# Designing a nanobody against an Hpt domain-containing protein

Target, an Hpt domain-containing protein from uncultured Desulfovibrio sp.: MGEHFLDVKEALPRVGGNETLYRKLLGTFMEDERETAVQVEGALRNDDRDTAWKLVHNLKGAAANLGAKPLASAAFELEMAIRAGADTAALLGRFSRTLTDTLVAMATYRSA

Starting nanobody, numbered sequentially along the chain: EVQLVESGGGLVQAGGSLRLSCVASGITISKKLMAWYRQPPGNERDWVATIFGKETGYADSVKGRFTVSRDNAKNTLYLQMNSLEPEDTATYYCWDGANEIWGQGTLVTVSS

This is the structural model for those sequences.
């Protein structure tokens, strides 16, 4: 279940198999990104597409590096819609739900 | 057009120091998970160091001797290498795993 949202086998080699470092990086991601969906929604409400794009783009990069593939995919689709000036409501919803599930998977991995 | 360009390599005697730079273009590296790898002659590419947020991590072989950092204003990642040993001889690469982008590498040769 949690492996769907977080591919540790792919990500761990990127830090030389250092599981302690990997757990710390997950903690940093969780701390930095837990409010990101709310921040993106607020930026879009204020017609601040640049801020919204930067938030999603930075999260996408970190998520991909850490093995959070569904979240990286949701972020990619959302950032493309933001850049294109397209409707974002459904993509933001999917992004927000995927972020929540990913944060749960990360927390679960860190506690094990 | 994302590019990572490493520089600062060269020939140095054992015990010496070098600072490598990785200048990014086409992306902003602030808040991204970035890493340094190295490839010793005839060997596989090995993880050296990672930086993400306030977290840094190092391979055991370089811990205490190498420091990774970045300058967000210059969009540049650094690797400070002190107390160099012949075993540090390698081509050093910076890496952005989110875009699966490597630089061209910069050669460091440490002579005894």
């Amino acid at each position: 279940m949690g492996e769907h949202f977080l591919d540790v086998k792919e990500a761990l080699p990127r830090v030389g198999g250092n599981e302690t470092l990997y757990r710390k990086l997950l903690g940093t991601f969780m701390e930095d990104e837990r409010e990101t969906a709310v921040q993106v929604e607020g930026a879009l409400r204020n017609d601040d597409r640049d801020t919204a794009w930067k938030l999603v783009h930075n999260l996408k990069g970190a998520a991909a590096n850490l093995g959070a593939k569904p979240l990286a995919s949701a972020a990619f689709e959302l950032e493309m819609a933001i850049r294109a000036g397209a409707d974002t409501a459904a993509l933001l919803g999917r992004f927000s739900r995927t972020l929540t599930d990913t944060l749960v998977a990360m927390a679960t991995y860190r506690s094990a | 057009e994302v590019q990572l360009v490493e520089s600062g390599g060269g020939l140095v005697q054992a015990g010496g120091s070098l600072r490598l730079s990785c200048v990014a273009s086409g992306i902003t590296i602030s808040k991204k998970l970035m890493a340094w790898y190295r490839q010793p002659p005839g060997n596989e590419r090995d993880w050296v160091a990672t930086i993400f947020g306030k977290e840094t991590g190092y391979a055991d072989s370089v811990k205490g001797r190498f420091t990774v950092s970045r300058d967000n204003a210059k969009n540049t990642l650094y690797l400070q290498m002190n107390s160099l040993e012949p075993e540090d001889t390698a081509t050093y690469y910076c890496w952005d795993g989110a875009n699966e982008i490597w630089g061209q590498g910069t050669l460091v040769t440490v002579s005894s």

All structures and binding outcomes here were computed predictions, not measurements.

## 1. Leu33→Tyr/Gly57→Leu

Predicted affinity fell sharply with Leu33→Tyr/Gly57→Leu. In the starting design, the first reference, CDR1's Leu33 lay against target Asn65, and CDR2's Gly57 grazed target Leu21. Both replacements added bulk and may have caused crowding, but the candidate could not be placed reliably.

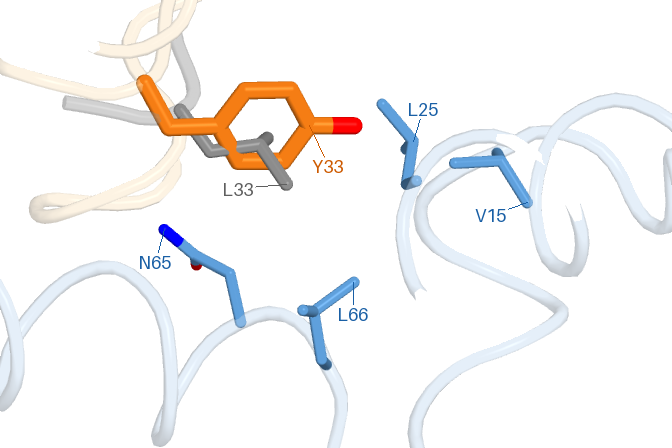
Leu33→Tyr near target Asn65 and Leu66, with the old side chain gray, the new one orange and target residues blue. Throughout, dashed lines are the polar contacts of just the one model drawn; some don't hold up in repeat predictions, and the text doesn't count them.

## 2. Phe52→Val/Asp96→Asn

Phe52→Val/Asp96→Asn was predicted to be very harmful. The ring of CDR2's Phe52 had covered a hydrophobic patch of target Leu25, Phe29, Ala62 and Leu66, while CDR3's Asp96 only brushed target Asn65. No dependable pose emerged; valine may have been too short to fill the patch.

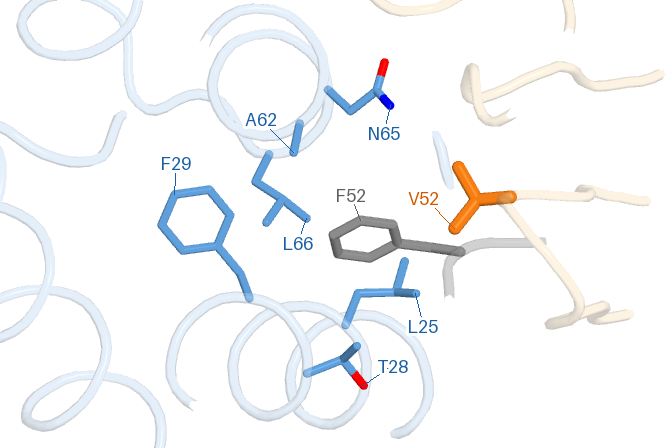
Phe52→Val with target Leu25, Phe29, Ala62 and Leu66.

## 3. Glu55→Tyr/Gly57→Lys

With Glu55→Tyr/Gly57→Lys, the modelled interface deteriorated badly. CDR2's Glu55 had rested against target Lys24. Removing that acid and adding a lysine nearby plausibly spoiled the charge match, although the binding geometry was too uncertain to tell.

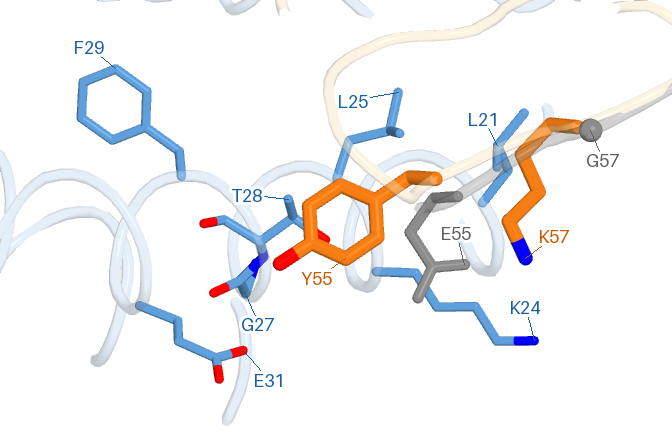
Glu55→Tyr/Gly57→Lys overlaid on the reference pose, near target Leu21 and Lys24.

## 4. Lys54→Arg/Ala98→Leu

Predicted affinity rose sharply with Lys54→Arg/Ala98→Leu, and this candidate became the reference. CDR2's Lys54 had lacked a stable partner, whereas arginine, with its longer reach and broad charged tip, formed salt bridges with target Glu31 and Asp32. In CDR3, Leu98 settled against target Ala64, replacing alanine's contact with target Gly61 and its backbone hydrogen bond to target Asn65.

Elsewhere, binder Thr50 gained a hydrogen bond to the backbone of target Arg14 as binder Tyr37 lost one. Binder Leu33 also reached target Arg14, and binder Phe52 reached target Asn65. Either replacement, or both, could have driven the gain.

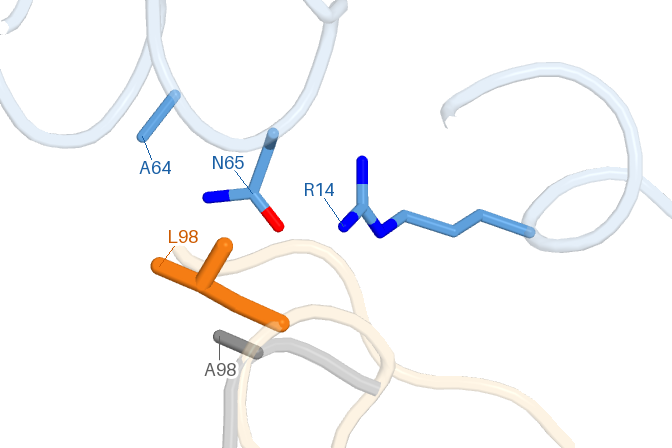
Ala98→Leu near target Ala64 and Asn65, with the old binder overlaid on the new pose.

## 5. Leu33→Phe/Gly57→Asp

The modelled interface deteriorated severely under Leu33→Phe/Gly57→Asp, leaving no trustworthy pose. Binder Leu33 had fitted against target Arg14 and Asn65, where a rigid ring might not fit. Asp57 also introduced a charge where the binder had approached hydrophobic target Leu21.

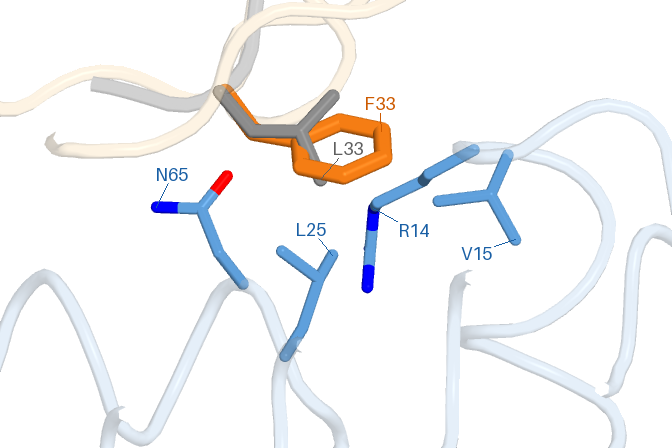
Leu33→Phe overlaid on the reference pose, near target Arg14 and Asn65.

## 6. Gly57→Ala/Leu98→Arg

Gly57→Ala/Leu98→Arg brought a steep fall in predicted affinity. The candidate's placement was unresolved, but arginine seemed a poor substitute for leucine against the nonpolar methyl group of target Ala64. Even alanine might have been too large at binder position 57.

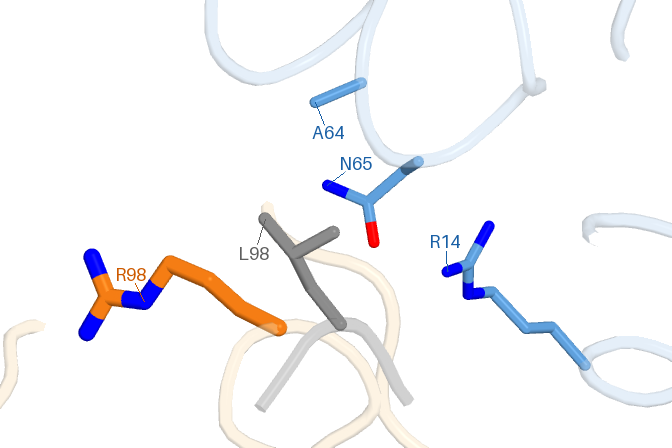
Leu98→Arg overlaid on the reference pose, near target Arg14, Ala64 and Asn65.

## 7. Arg54→Tyr/Gly57→Ala

The pair Arg54→Tyr/Gly57→Ala was predicted to be strongly harmful, and no convincing complex formed. Neutral tyrosine could not reproduce arginine's salt bridges to target Glu31 and Asp32. Because the binder also lost Gly57, the cost of removing the charge remained unknown.

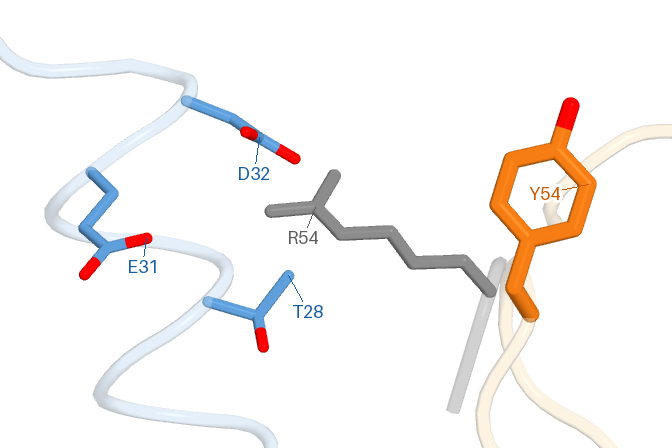
Arg54→Tyr with target Thr28, Glu31 and Asp32.

## 8. Leu33→Arg/Phe52→Leu

Predicted affinity dropped heavily after Leu33→Arg/Phe52→Leu. Arginine put a positive charge where leucine had touched target Arg14, inviting repulsion, and Leu52 offered less surface for the target's hydrophobic patch. Without a reliable pose, both explanations stayed tentative.

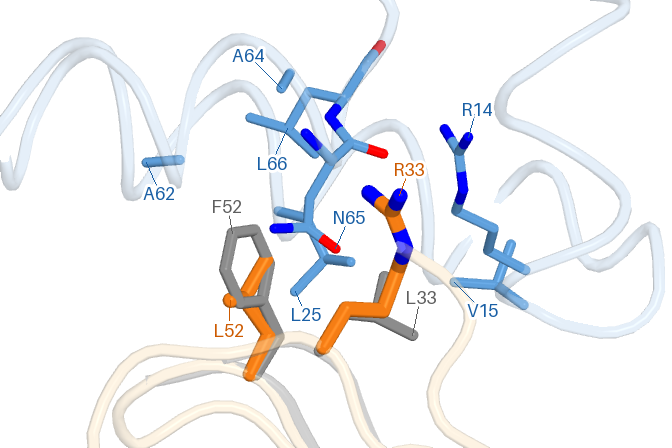
Leu33→Arg/Phe52→Leu overlaid on the reference pose, near target Arg14, Leu25 and Leu66.

## 9. Gly57→Asp/Leu98→Phe

For Gly57→Asp/Leu98→Phe, the modelled interface deteriorated greatly and the orientation became uncertain. Phenylalanine kept the hydrophobic character that had faced target Ala64, but changed its shape. The trouble could equally have come from Asp57, which this binder shared with candidate 5.

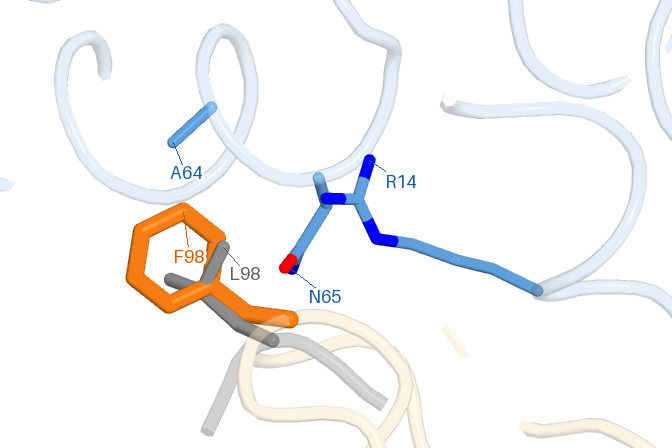
Leu98→Phe with target Arg14, Ala64 and Asn65.

## 10. Phe52→Leu/Tyr58→Leu

Phe52→Leu/Tyr58→Leu lowered predicted affinity substantially. Leu52 still met target Leu25 and Leu66 but lost the ring's contacts with target Ala62 and Asn65. CDR2 position 58 only skimmed target Asn18 before and after. Poorer coverage of the patch was the likelier cause, though Tyr58 might have supported the binder's fold.

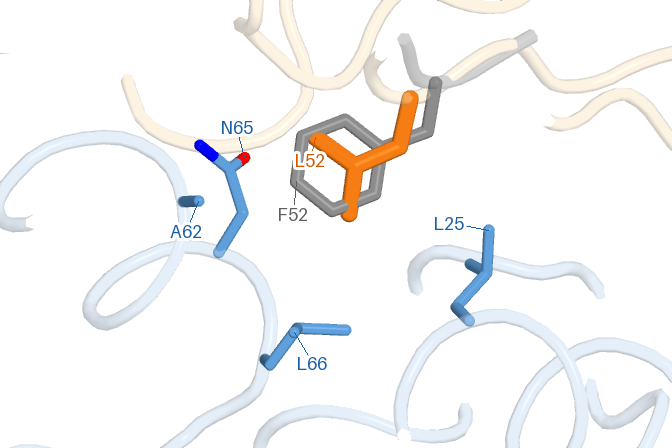
Phe52→Leu with target Leu25, Ala62, Asn65 and Leu66.

## 11. Gly57→Phe/Gly97→Asp

Gly57→Phe/Gly97→Asp was predicted to be highly harmful. In the reference, the backbone of CDR3's Gly97 hydrogen-bonded to target Arg14. Glycine permits tight approaches and unusual backbone angles, so either replacement could have distorted a loop, but no credible pose was available to show this.

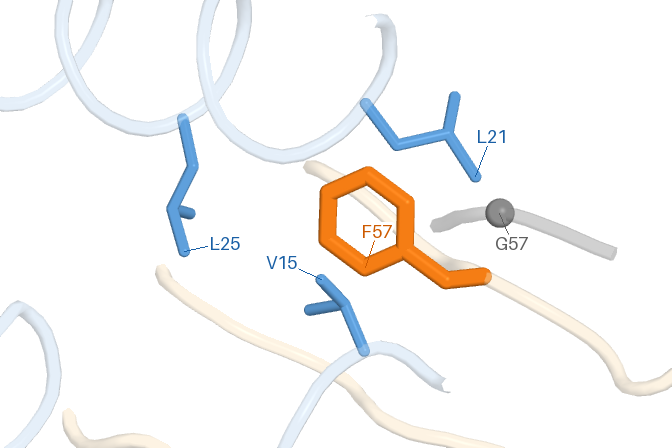
Gly57→Phe with target Val15, Leu21 and Leu25.

## 12. Phe52→Tyr/Gly97→Asp

Predicted affinity fell with Phe52→Tyr/Gly97→Asp, and the binder shifted. Tyr52 kept target Leu25 and Ala62, but traded Asn65 and Leu66 for Thr28 and Phe29. Asp97 gave up the bond to target Arg14, instead touching target Gly61 and hydrogen-bonding to the backbone of target Ala62.

Binder Tyr37 and Thr50 lost their bonds to the target backbone at Pro13 and Arg14. New contacts, including binder Leu98 against target His57, apparently did not compensate.

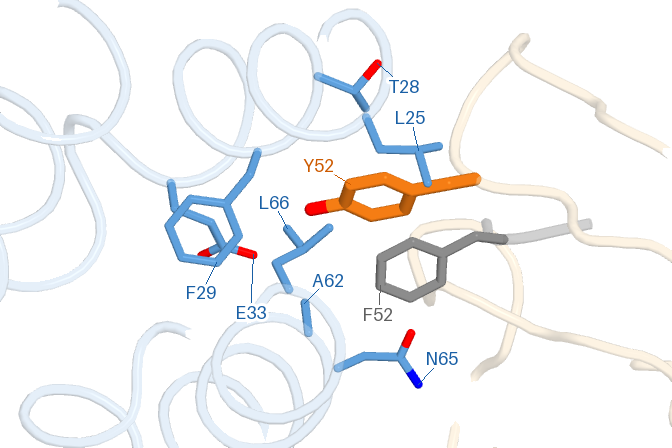
Phe52→Tyr with target Leu25, Thr28, Phe29 and Ala62.

## 13. Thr50→Asn/Gly97→Leu

A large deterioration of the modelled interface followed Thr50→Asn/Gly97→Leu. CDR2's Thr50 had both bonded to the backbone of target Arg14 and nestled against target Val15. Asparagine lacked threonine's methyl group, and Leu97 might have obstructed the binder's other bond to Arg14. The candidate found no well-defined position.

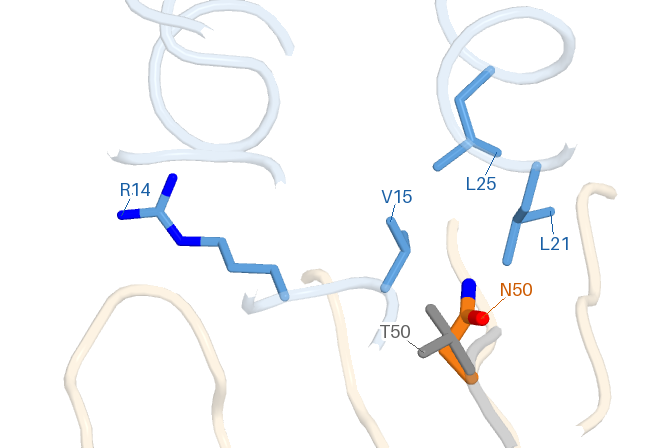
Thr50→Asn overlaid on the reference pose, near target Arg14 and Val15.

## 14. Phe52→Leu/Leu98→Ile

With Phe52→Leu/Leu98→Ile, predicted affinity fell a long way. Leu52 again reached only target Leu25 and Leu66. Ile98, which branches closer to the backbone than leucine, lost target Ala64 and merely grazed Asn65. Hydrophobicity without the matching shape appeared insufficient.

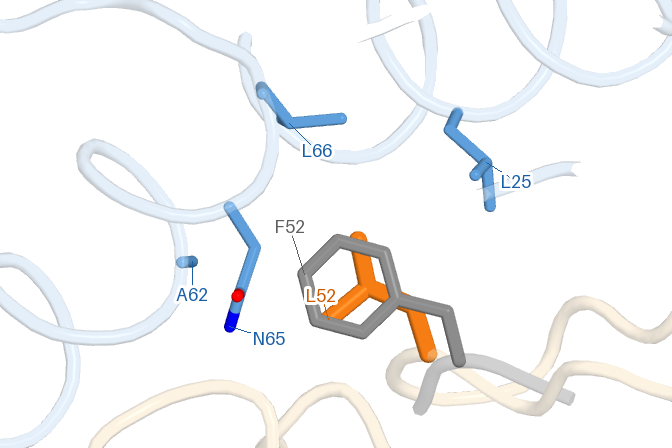
Phe52→Leu beside target Leu25, Ala62, Asn65 and Leu66.

## 15. Thr28→Asp/Gly53→Arg

The modelled interface improved with Thr28→Asp/Gly53→Arg, and both replacements were carried into a new reference. Neither original residue had held a lasting target contact, nor did the new Asp28 in CDR1. CDR2's Arg53, however, lay along target Thr28 and Asp32 and formed salt bridges with target Asp32 and Glu33.

Binder Arg54 also gained contact with target Thr28. Binder Glu55 lost its packing there and its salt bridge to target Lys24, and binder Phe52 lost target Asn65. Fuller pairing with the target's acidic stretch probably outweighed these losses, although Arg53 was not tested alone.

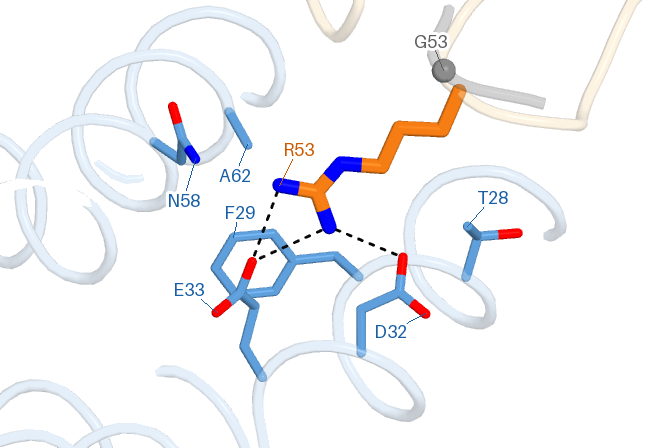
Gly53→Arg with target Thr28, Asp32 and Glu33.

## 16. Phe52→Gln/Leu98→Thr

Phe52→Gln/Leu98→Thr was predicted to do considerable harm. Both new side chains hydrogen-bonded to target Asn65, but Gln52 lost target Ala62 and Leu66, and Thr98 lost target Ala64. Binder Glu100 gained a salt bridge to target Arg14, while binder Thr50 lost its bond to that residue's backbone and touched target Leu21. The added polar contacts seemingly could not replace nonpolar packing.

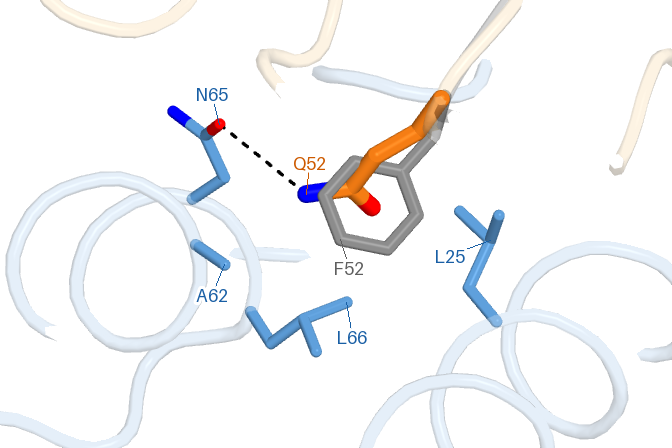
Phe52→Gln with target Leu25, Ala62, Asn65 and Leu66.

## 17. Gly57→Thr/Leu98→His

Predicted affinity fell steeply with Gly57→Thr/Leu98→His. Histidine offered a polar ring where leucine had met target Ala64, and threonine added branching where the binder passed target Leu21. Like every earlier candidate lacking Gly57, this one could not be positioned with confidence.

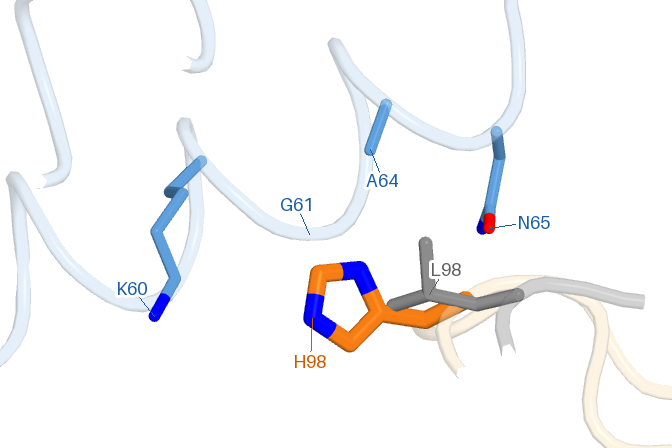
Leu98→His with target Gly61, Ala64 and Asn65.

## 18. Asp28→Thr/Lys31→Phe

Asp28→Thr/Lys31→Phe was predicted to be harmless but offered no clear gain, so the reference stayed. Binder position 28 remained without a stable partner, while CDR1's Phe31 lay against target Asn58, which lysine had only brushed. That restoring Thr28 made no apparent difference supported Arg53 as the source of the earlier gain, unless Phe31 masked a loss.

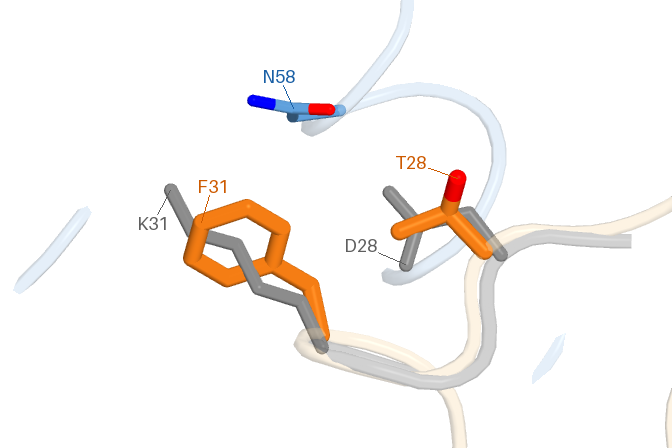
Asp28→Thr/Lys31→Phe, with target Asn58.

## The best design

Candidate 15 was best overall, carrying Thr28→Asp/Gly53→Arg/Lys54→Arg/Ala98→Leu. Its interface was modelled with confidence, and its predicted affinity was far above that of the starting design.

Final sequence: EVQLVESGGGLVQAGGSLRLSCVASGIDISKKLMAWYRQPPGNERDWVATIFRRETGYADSVKGRFTVSRDNAKNTLYLQMNSLEPEDTATYYCWDGLNEIWGQGTLVTVSS

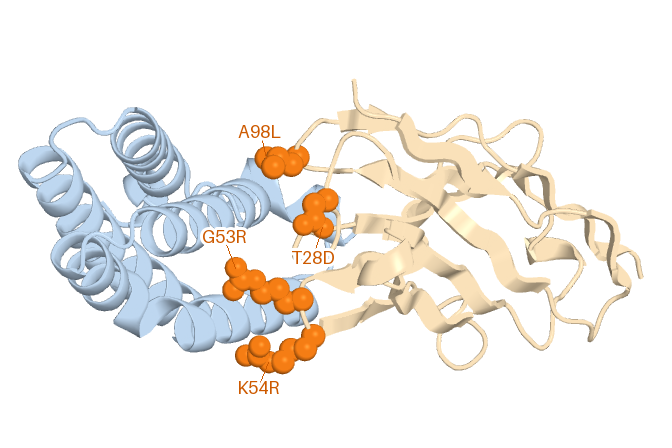
The final complex, with the target pale blue, the binder pale orange and side chains that differ from the start as orange spheres.

## What this target wants from a binder

The predictions favored arginines at binder positions 53 and 54, facing target Glu31, Asp32 and Glu33. They also favored well-fitted hydrophobic side chains: Phe52 on target Leu25, Ala62 and Leu66, Leu98 on target Ala64, and Leu33 against target Arg14 and Asn65.

Around these, binder Tyr37 and Thr50 hydrogen-bonded to the target backbone at Pro13 and Arg14, and binder Glu55 to target Thr28. Binder Trp47 covered target Val15, Gly16, Asn18 and Leu21, while binder Trp95 lay against target Arg14. Tyr37 and the tryptophans were never varied.

The predictions argued against replacing binder Gly57 or Gly97, enlarging Leu33, making position 52 smaller or more polar, and giving up leucine's shape at 98. Binder positions 28 and 31 looked more tolerant. Since replacements always came in pairs, each single-position preference remained an inference.